Biochemist: The target is a DUF4440 domain-containing protein: MKIIKSILVMTLLLNISMSFNLHAHKNDKNEAKIETKNPVIETEAGKAITQFHQALKAGDKVTARALLADDVLIFEGGGVEKSADEYAQHHMLSDMKYLAEINTEVLDYQIKVFGDIAYAMSSSKSTGKYRGKDINSEGMETMVLQKIDGKWKIVHIHWSN

The starting binder is a 123-residue nanobody: AVQLQASGGGFVQPGGSLRLSCAASGFDVRYFSVGWFRQAPGKEREFVSAIRWGRGSTYYADSVKGRFTISRDNSKNTVYLQMNSLRAEDTATYYCAAVLYYGEFDESDYDYWGQGTQVTVSS

Co-folded model of the target and the binder:
């Protein structure tokens, strides 16, 4: 009975390797957060949004900056950044410090794609500790994206809470 | 180097008014939350008021609501605290503080602190 090949080896390989979880764990040393981003995964514009949020969470300035159009317009709290460089020099740094300590869960999400333009709206809940304080807050995000030179770029963000 | 300079304190009778100024240098006040805190002798420092970065949403301690008004002049890089209807219990050293973007009620939110300015309300 060759036997050894026996089914067991084959079974083990099939059961383990076909799971999605293997790829989700590579980046985080801590807990394996298998957060399925249901609606965002289904479009290329939505993937750009996910990559932007992941870059902010990870402190990856290069990736986050690259996903913004150079002349992105960002609104929050009555303030405006009028370029990706302006955001990257000030606001992004503050966001990255905050998001590194905080867990954010997307509550609702919609994206609509019309050729080379997309817009997305979402709400989220943030929890954790930041600077010794317990955080439990909700936020809202609207993004407009444009396909520029074959790549989806964020051209507008509105953040509120 | 980020610096904050608080000024405008003084002696005033109960019911009187003062305006405090917090002049900032080394940063653009548009991107910062700025708060006022006060400390009376023998007491802990307490929150008075704050103005958020951006559109300048404002916060007030319950004890000063309706009497104090915080404002910002971006062209002068300065935050003001207009104090009306002053009371003896408002006597304290007043400090301004700033932080990039995220600051609210707690002194631990703020990274940069000005020197205090004395406010004395006495009949």

How does it sit on the target?

Structural biologist: The structures and effects here are all computed predictions, with no binding measurements behind them. Numbering runs sequentially along each chain, not by an antibody scheme.

In the binder's CDR1, Y31 hydrogen-bonds to target E86 and rests against H90. In CDR2, W53 lies against target E76, G79 and H91, and R55 against target G78. In CDR3, L100, Y101 and Y102 gather around the target's helical S94, with the tyrosines hydrogen-bonding to target E81 and D95, respectively. Binder D106 and D109 form salt bridges with target K133, and binder D111 with target R131.

Biochemist: Is the W53->L/D109->W variant going to bind the target worse?

Structural biologist: Yes, it is predicted to be worse. Leucine shrinks the surface offered to target E76, G79 and H91, while tryptophan at 109 cannot keep the salt bridge to target K133. No reliable pose emerges, and either mutation could be responsible.

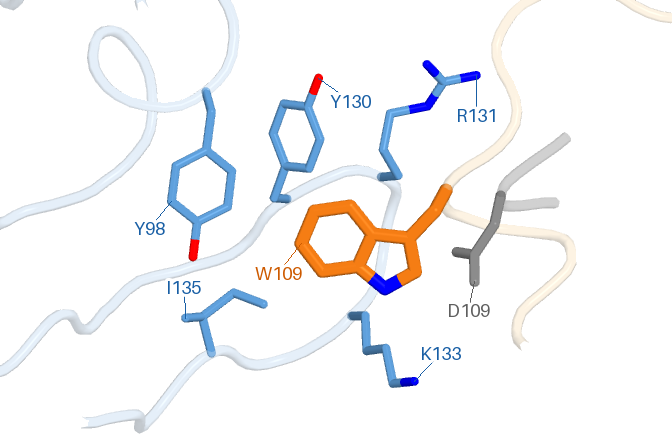
Binder D109->W near target Y98, Y130, R131 and K133, with the old side chain gray, the new one orange and target residues blue. Here and below, any dashes link polar atoms that lie close in one sampled model; the text counts only contacts that most of the models share.

Biochemist: In deciding what to keep, should we expect R30->D to bind worse than the parent sequence?

Structural biologist: Yes, we should expect worse binding. R30 in CDR1 has no stable target contact, yet with aspartate the binder's placement becomes uncertain. The charge reversal may matter, but the contacts don't explain the loss.

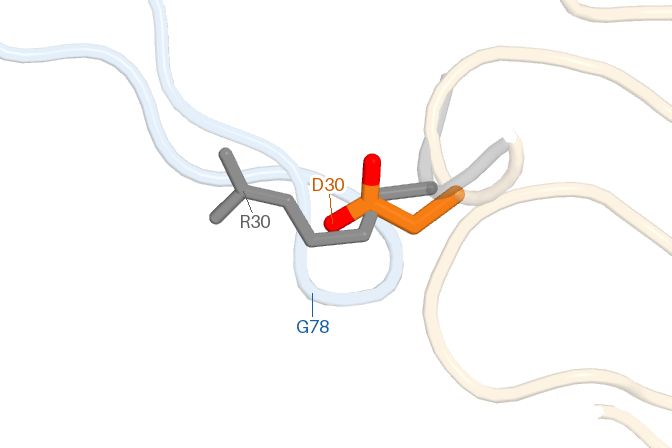
Binder R30->D near target G78, with the old binder overlaid on the new pose.

Biochemist: Can you help me understand how W53->K/Y102->I affects recognition?

Structural biologist: Predicted recognition suffers. The binder gives up one ring against target E76, G79 and H91, and another that touches target S94 and hydrogen-bonds to D95. There is no dependable pose, and the two effects can't be separated.

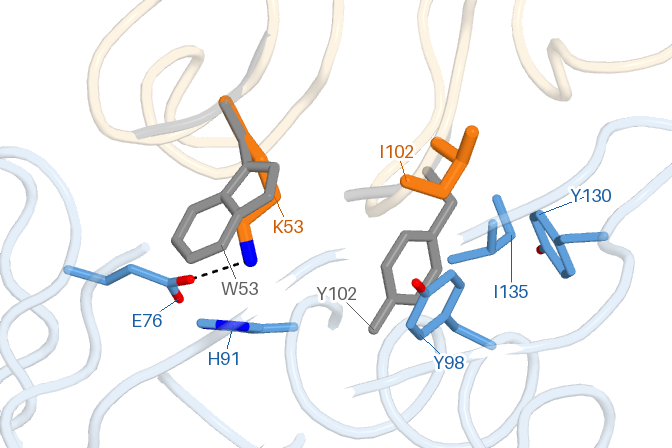
Binder W53->K/Y102->I near target E76, H91, Y98 and Y130, with the old binder overlaid on the new pose.

Biochemist: What's the effect of R55->G/L100->D on binding?

Structural biologist: Positive, as modelled. L100 touched target S94 and bonded to it through the backbone; D100 still touches and hydrogen-bonds to that serine, and adds a salt bridge to target R131. G55 only grazes target G77 to G79, where arginine leaned on G78.

Binder Y102 now also nestles against target D95, Y98 and Y130, although some contacts go, including binder S108's backbone bond to target R131. The new charge pair plausibly helps, but neither mutation is isolated. Both enter the parent sequence.

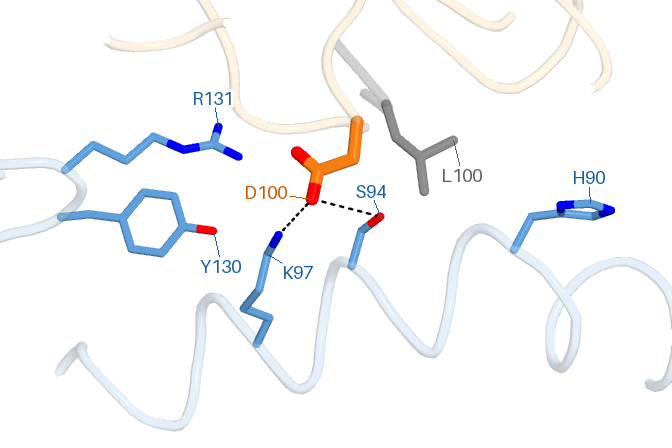
Binder L100->D among target H90, S94, K97, Y130 and R131.

Biochemist: Before I put W53->Y/Y102->G on the order sheet, does it hurt binding?

Structural biologist: Yes, predicted binding suffers badly, with no convincing pose. Glycine removes the ring lying against target S94, D95, Y98 and Y130, along with its hydrogen bond. Tyrosine at 53 stays aromatic but may cover target E76 and H91 less well.

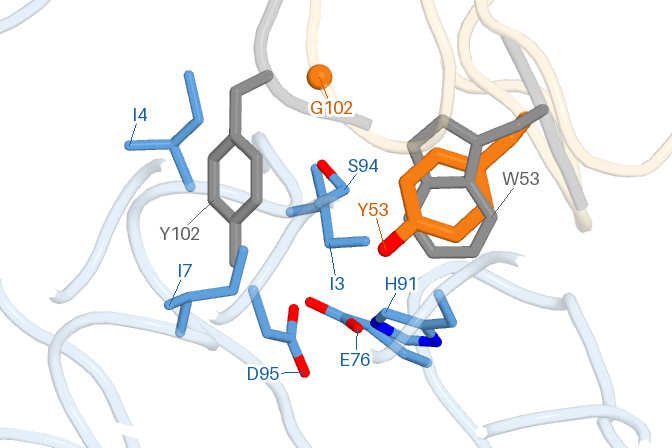
Binder W53->Y/Y102->G with target E76, H91, S94 and D95.

Biochemist: Does Y31->I/F105->P outperform the parent sequence?

Structural biologist: No, it is predicted to underperform by a wide margin. Isoleucine cannot reproduce Y31's hydrogen bond to target E86. Binder F105 has no persistent contact, but proline could distort CDR3. Without a trustworthy pose, both explanations are tentative.

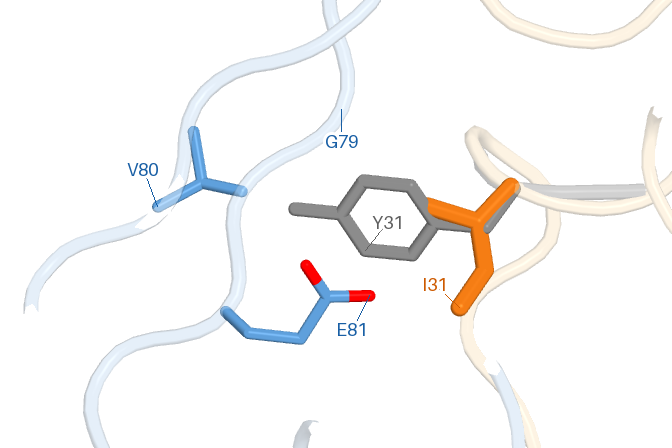
Binder Y31->I near target G79, V80 and E81, with the old binder overlaid on the new pose.

Biochemist: Is F32->Y going to bind worse?

Structural biologist: No, about equally in the prediction. Neither ring at this CDR1 position consistently meets the target, so the added hydroxyl seems to gain nothing. The parent sequence keeps F32.

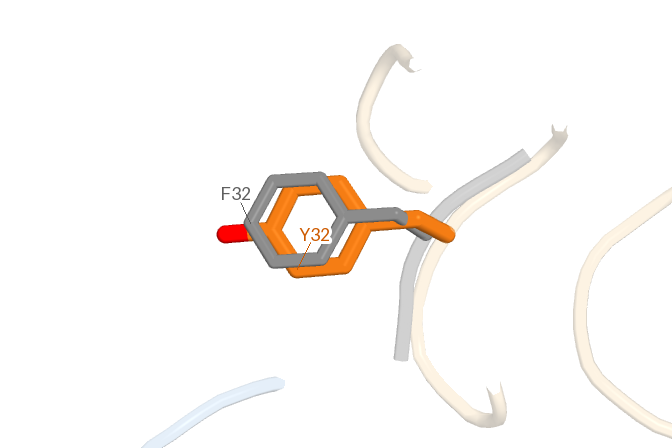
Binder F32->Y, with no target residue close enough to draw.

Biochemist: Should V99->E bind worse than the parent sequence?

Structural biologist: Yes, its computed binding is worse. This CDR3 valine only brushes target R131, and glutamate finds no lasting partner. The pose shifts: binder R52 and W53 gain contacts along target G77 to G79, but binder Y31 loses its hydrogen bond to target E86, and some packing against target S94 and K133 goes. Placing an acid near an arginine doesn't guarantee a salt bridge.

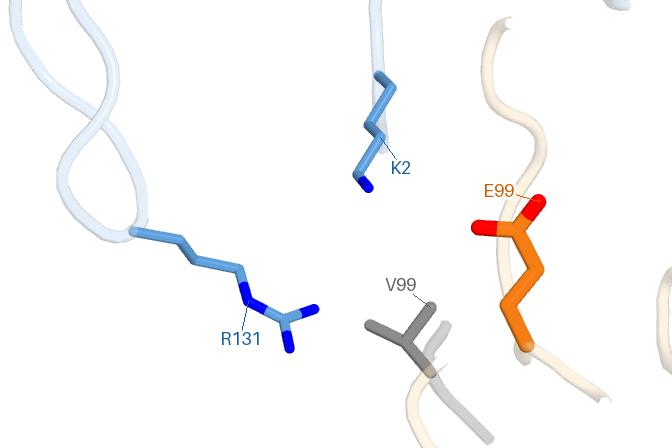
Binder V99->E with target K2 and R131.

Biochemist: I wonder what Y31->F/D100->I does to recognition.

Structural biologist: Modelled recognition suffers greatly, and no clear pose remains. Phenylalanine lacks the hydroxyl for bonding to target E86, while isoleucine lacks the carboxylate that suits target S94 and R131. Either polar loss could contribute.

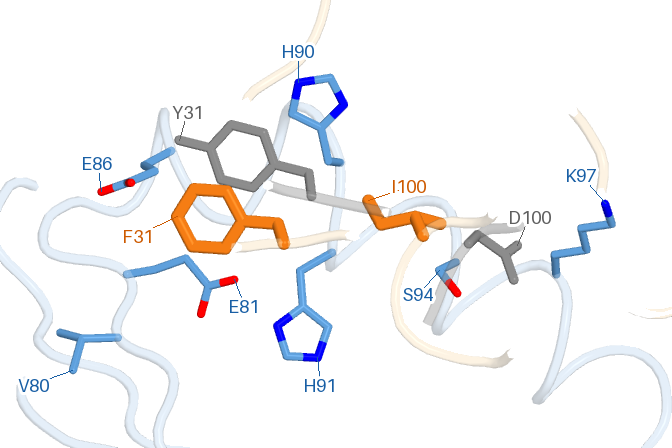
Binder Y31->F/D100->I with target E81, E86, H90 and S94.

Biochemist: What's the effect of W53->Y/Y101->D?

Structural biologist: Negative, and strongly so in the prediction. Binder Y101 hydrogen-bonds to target E81 and lies against H91 and S94; aspartate is shorter and might repel that glutamate. The tryptophan against target E76 and H91 changes too, and the pose is too uncertain to divide the blame.

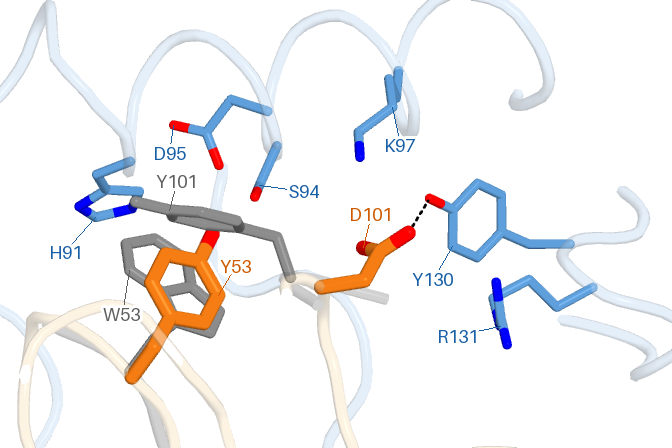
Binder W53->Y/Y101->D near target H91, S94, D95 and R131, with the old binder overlaid on the new pose.

Biochemist: Before I order G55->S, does it hurt binding?

Structural biologist: No, it's predicted to be essentially neutral. Serine settles against target G78, which glycine only skimmed, and binder D111 gains a salt bridge to target K97. These additions bring no clear benefit, so G55 stays.

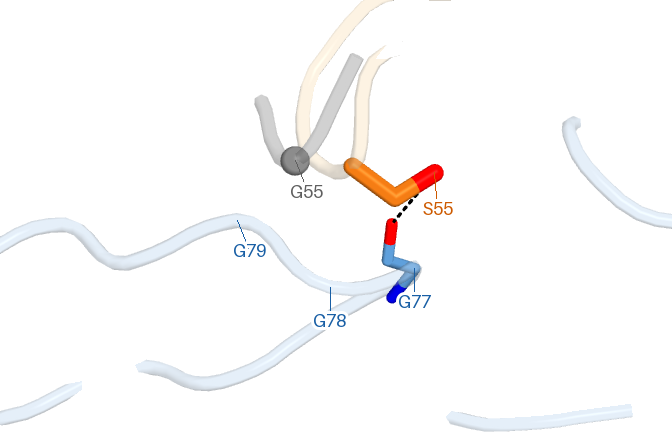
Binder G55->S beside target G77, G78 and G79.

Biochemist: Does G54->I outperform the parent sequence?

Structural biologist: No, it underperforms in the model. This CDR2 glycine lightly touches target G78 and G79, whereas isoleucine presses on G79 and H91, and the binder shifts. Despite new contacts with target S94 and Y98, binder W53 leaves target E76 and binder Y31 loses its packing against target E86. The bulk probably doesn't fit the original arrangement.

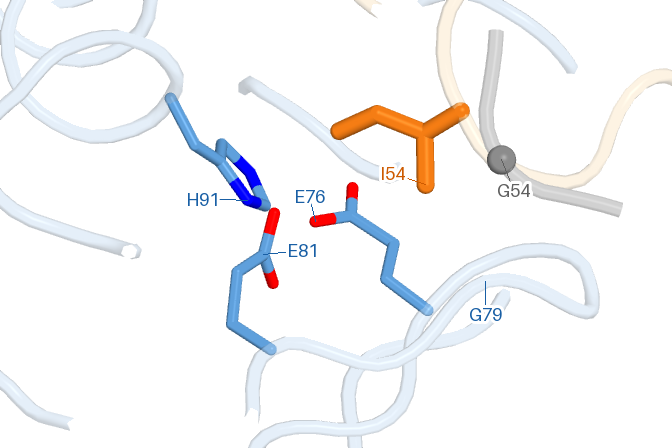
Binder G54->I with target E76, G79, E81 and H91.

Biochemist: Is W53->D going to bind worse?

Structural biologist: Yes, far worse by prediction, with no settled pose. A broad ring against target E76 and H91 becomes a small acid, likely sacrificing packing and repelling the glutamate. As a single mutation, it shows that position 53 matters in its own right.

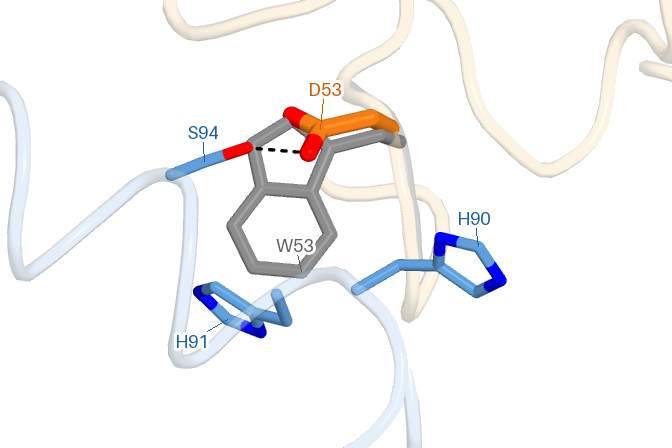
Binder W53->D near target H90, H91 and S94, with the old binder overlaid on the new pose.

Biochemist: For our shortlist, should D106->M bind worse than the parent sequence?

Structural biologist: No, it is expected to bind about the same. Methionine loses the salt bridge to target K133 and scarcely reaches it. That bridge looks dispensable, perhaps because binder D109 pairs with the same lysine. The parent sequence retains D106.

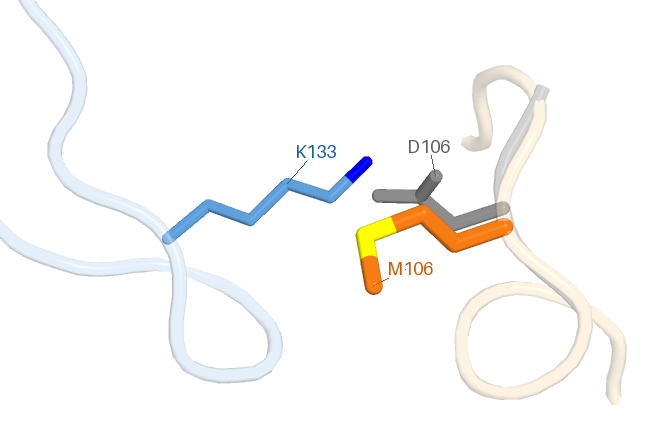
Binder D106->M beside target K133.

Biochemist: How does Y31->K affect recognition of the target?

Structural biologist: Predicted recognition improves. Tyrosine hydrogen-bonded to target E86 and rested against it and H90; lysine forms salt bridges with both E81 and E86. A positive charge seems to suit this acidic pair better, even though binder D100 loses its packing against target S94 and its bridge to target R131. K31 joins the parent sequence.

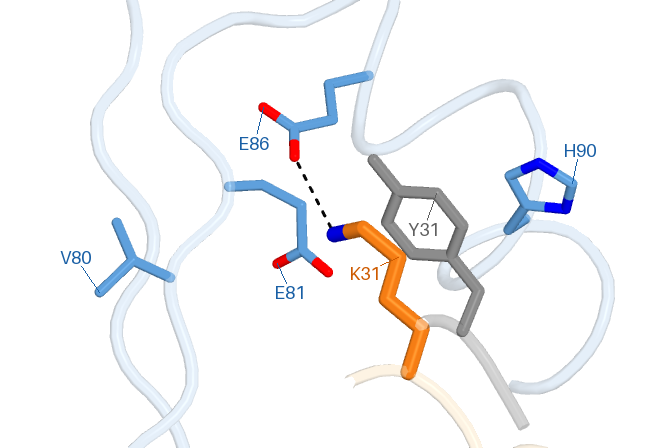
Binder Y31->K with target V80, E81, E86 and H90.

Biochemist: What's the effect of R52->Y?

Structural biologist: Negative, with a large predicted loss. R52 in CDR2 lies against target I3, and with tyrosine the binder has no well-defined placement. A rigid ring may fit poorly where a flexible, charged chain sat, though that contact hardly explains so large a drop.

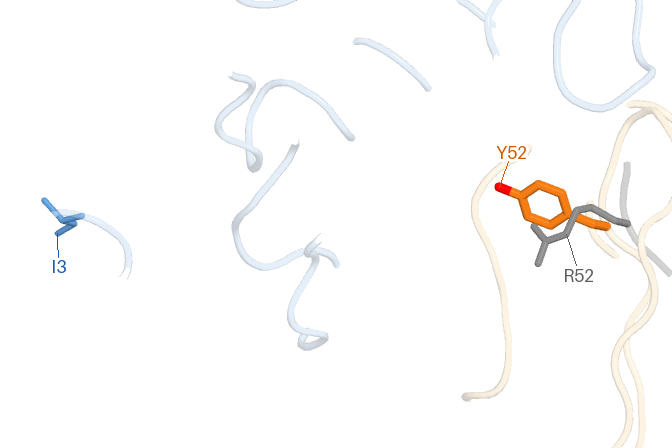
Binder R52->Y beside target I3.

Biochemist: Before R52->S/D106->E goes on the order sheet, does it hurt binding?

Structural biologist: Yes, computed binding suffers severely. E106 preserves the packing and salt bridge with target K133, but S52 leaves target I3 and merely grazes I7 and G77. Binder W53 moves from target G77 onto G79 and H91, and binder G55 loses its backbone hydrogen bond to target G77. That suggests the missing arginine is responsible, although this pair doesn't isolate it.

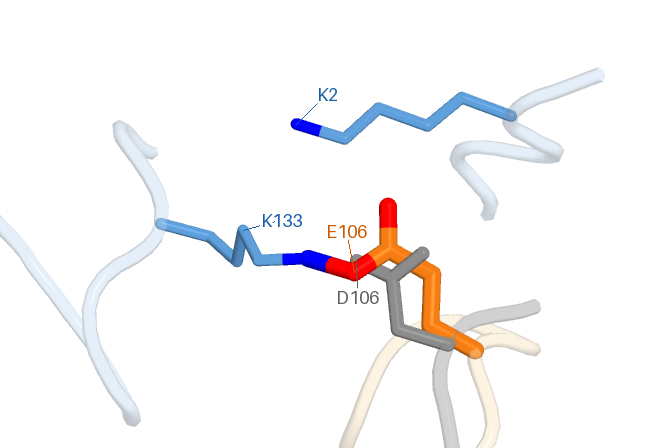
Binder D106->E with target K2 and K133.

Biochemist: Does Y102->D/Y110->I outperform the parent sequence?

Structural biologist: No, it falls far behind in the prediction. D102 hydrogen-bonds to target Y130 and R131 and forms a salt bridge with the latter, but abandons tyrosine's contacts with target K5, S94, D95 and Y98. Binder position 110 loses its faint touch on target R131. New hydrogen bonds also form to target H90 and H91, yet polar gains apparently cannot replace the broad aromatic contact. The mutation at 110 may contribute too.

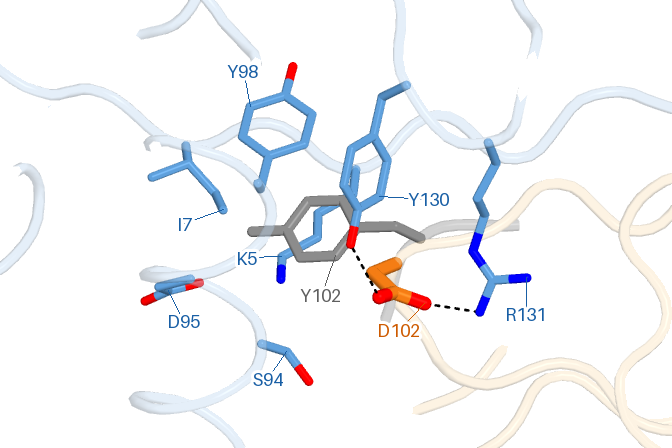
Binder Y102->D among target K5, S94, D95, Y98, Y130 and R131.

Biochemist: Which design comes out best overall?

Structural biologist: The one carrying Y31->K/R55->G/L100->D: AVQLQASGGGFVQPGGSLRLSCAASGFDVRKFSVGWFRQAPGKEREFVSAIRWGGGSTYYADSVKGRFTISRDNSKNTVYLQMNSLRAEDTATYYCAAVDYYGEFDESDYDYWGQGTQVTVSS

It is predicted to bind far better than the start, with moderate confidence in its interface.

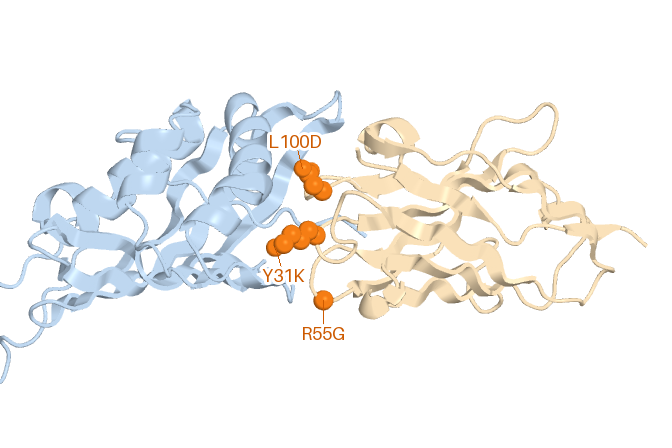
The whole final complex, target pale blue and binder pale orange, with the side chains changed by Y31->K/R55->G/L100->D as orange spheres.

Biochemist: So what does this target want from a binder?

Structural biologist: The predictions favor aromatic contacts flanked by complementary charges. Keep binder W53 against target E76 and G77, binder Y101 against target E81, H91 and S94, and binder Y102 against target D95, Y98 and Y130, though the evidence for both tyrosines comes from paired mutations.

They also favor lysine at binder 31 for target E81 and E86, arginine at binder 52 beside target I3, and the combination of binder G55 and D100, which hydrogen-bond to target G77 and S94, respectively. Binder D109 and D111 supply acids for target K133 and R131, while F32->Y, G55->S and D106->M each look tolerated.

In the binder, avoid acids at 30, 53 and 99, bulk at 54, replacing R52, and trading the central rings for smaller side chains.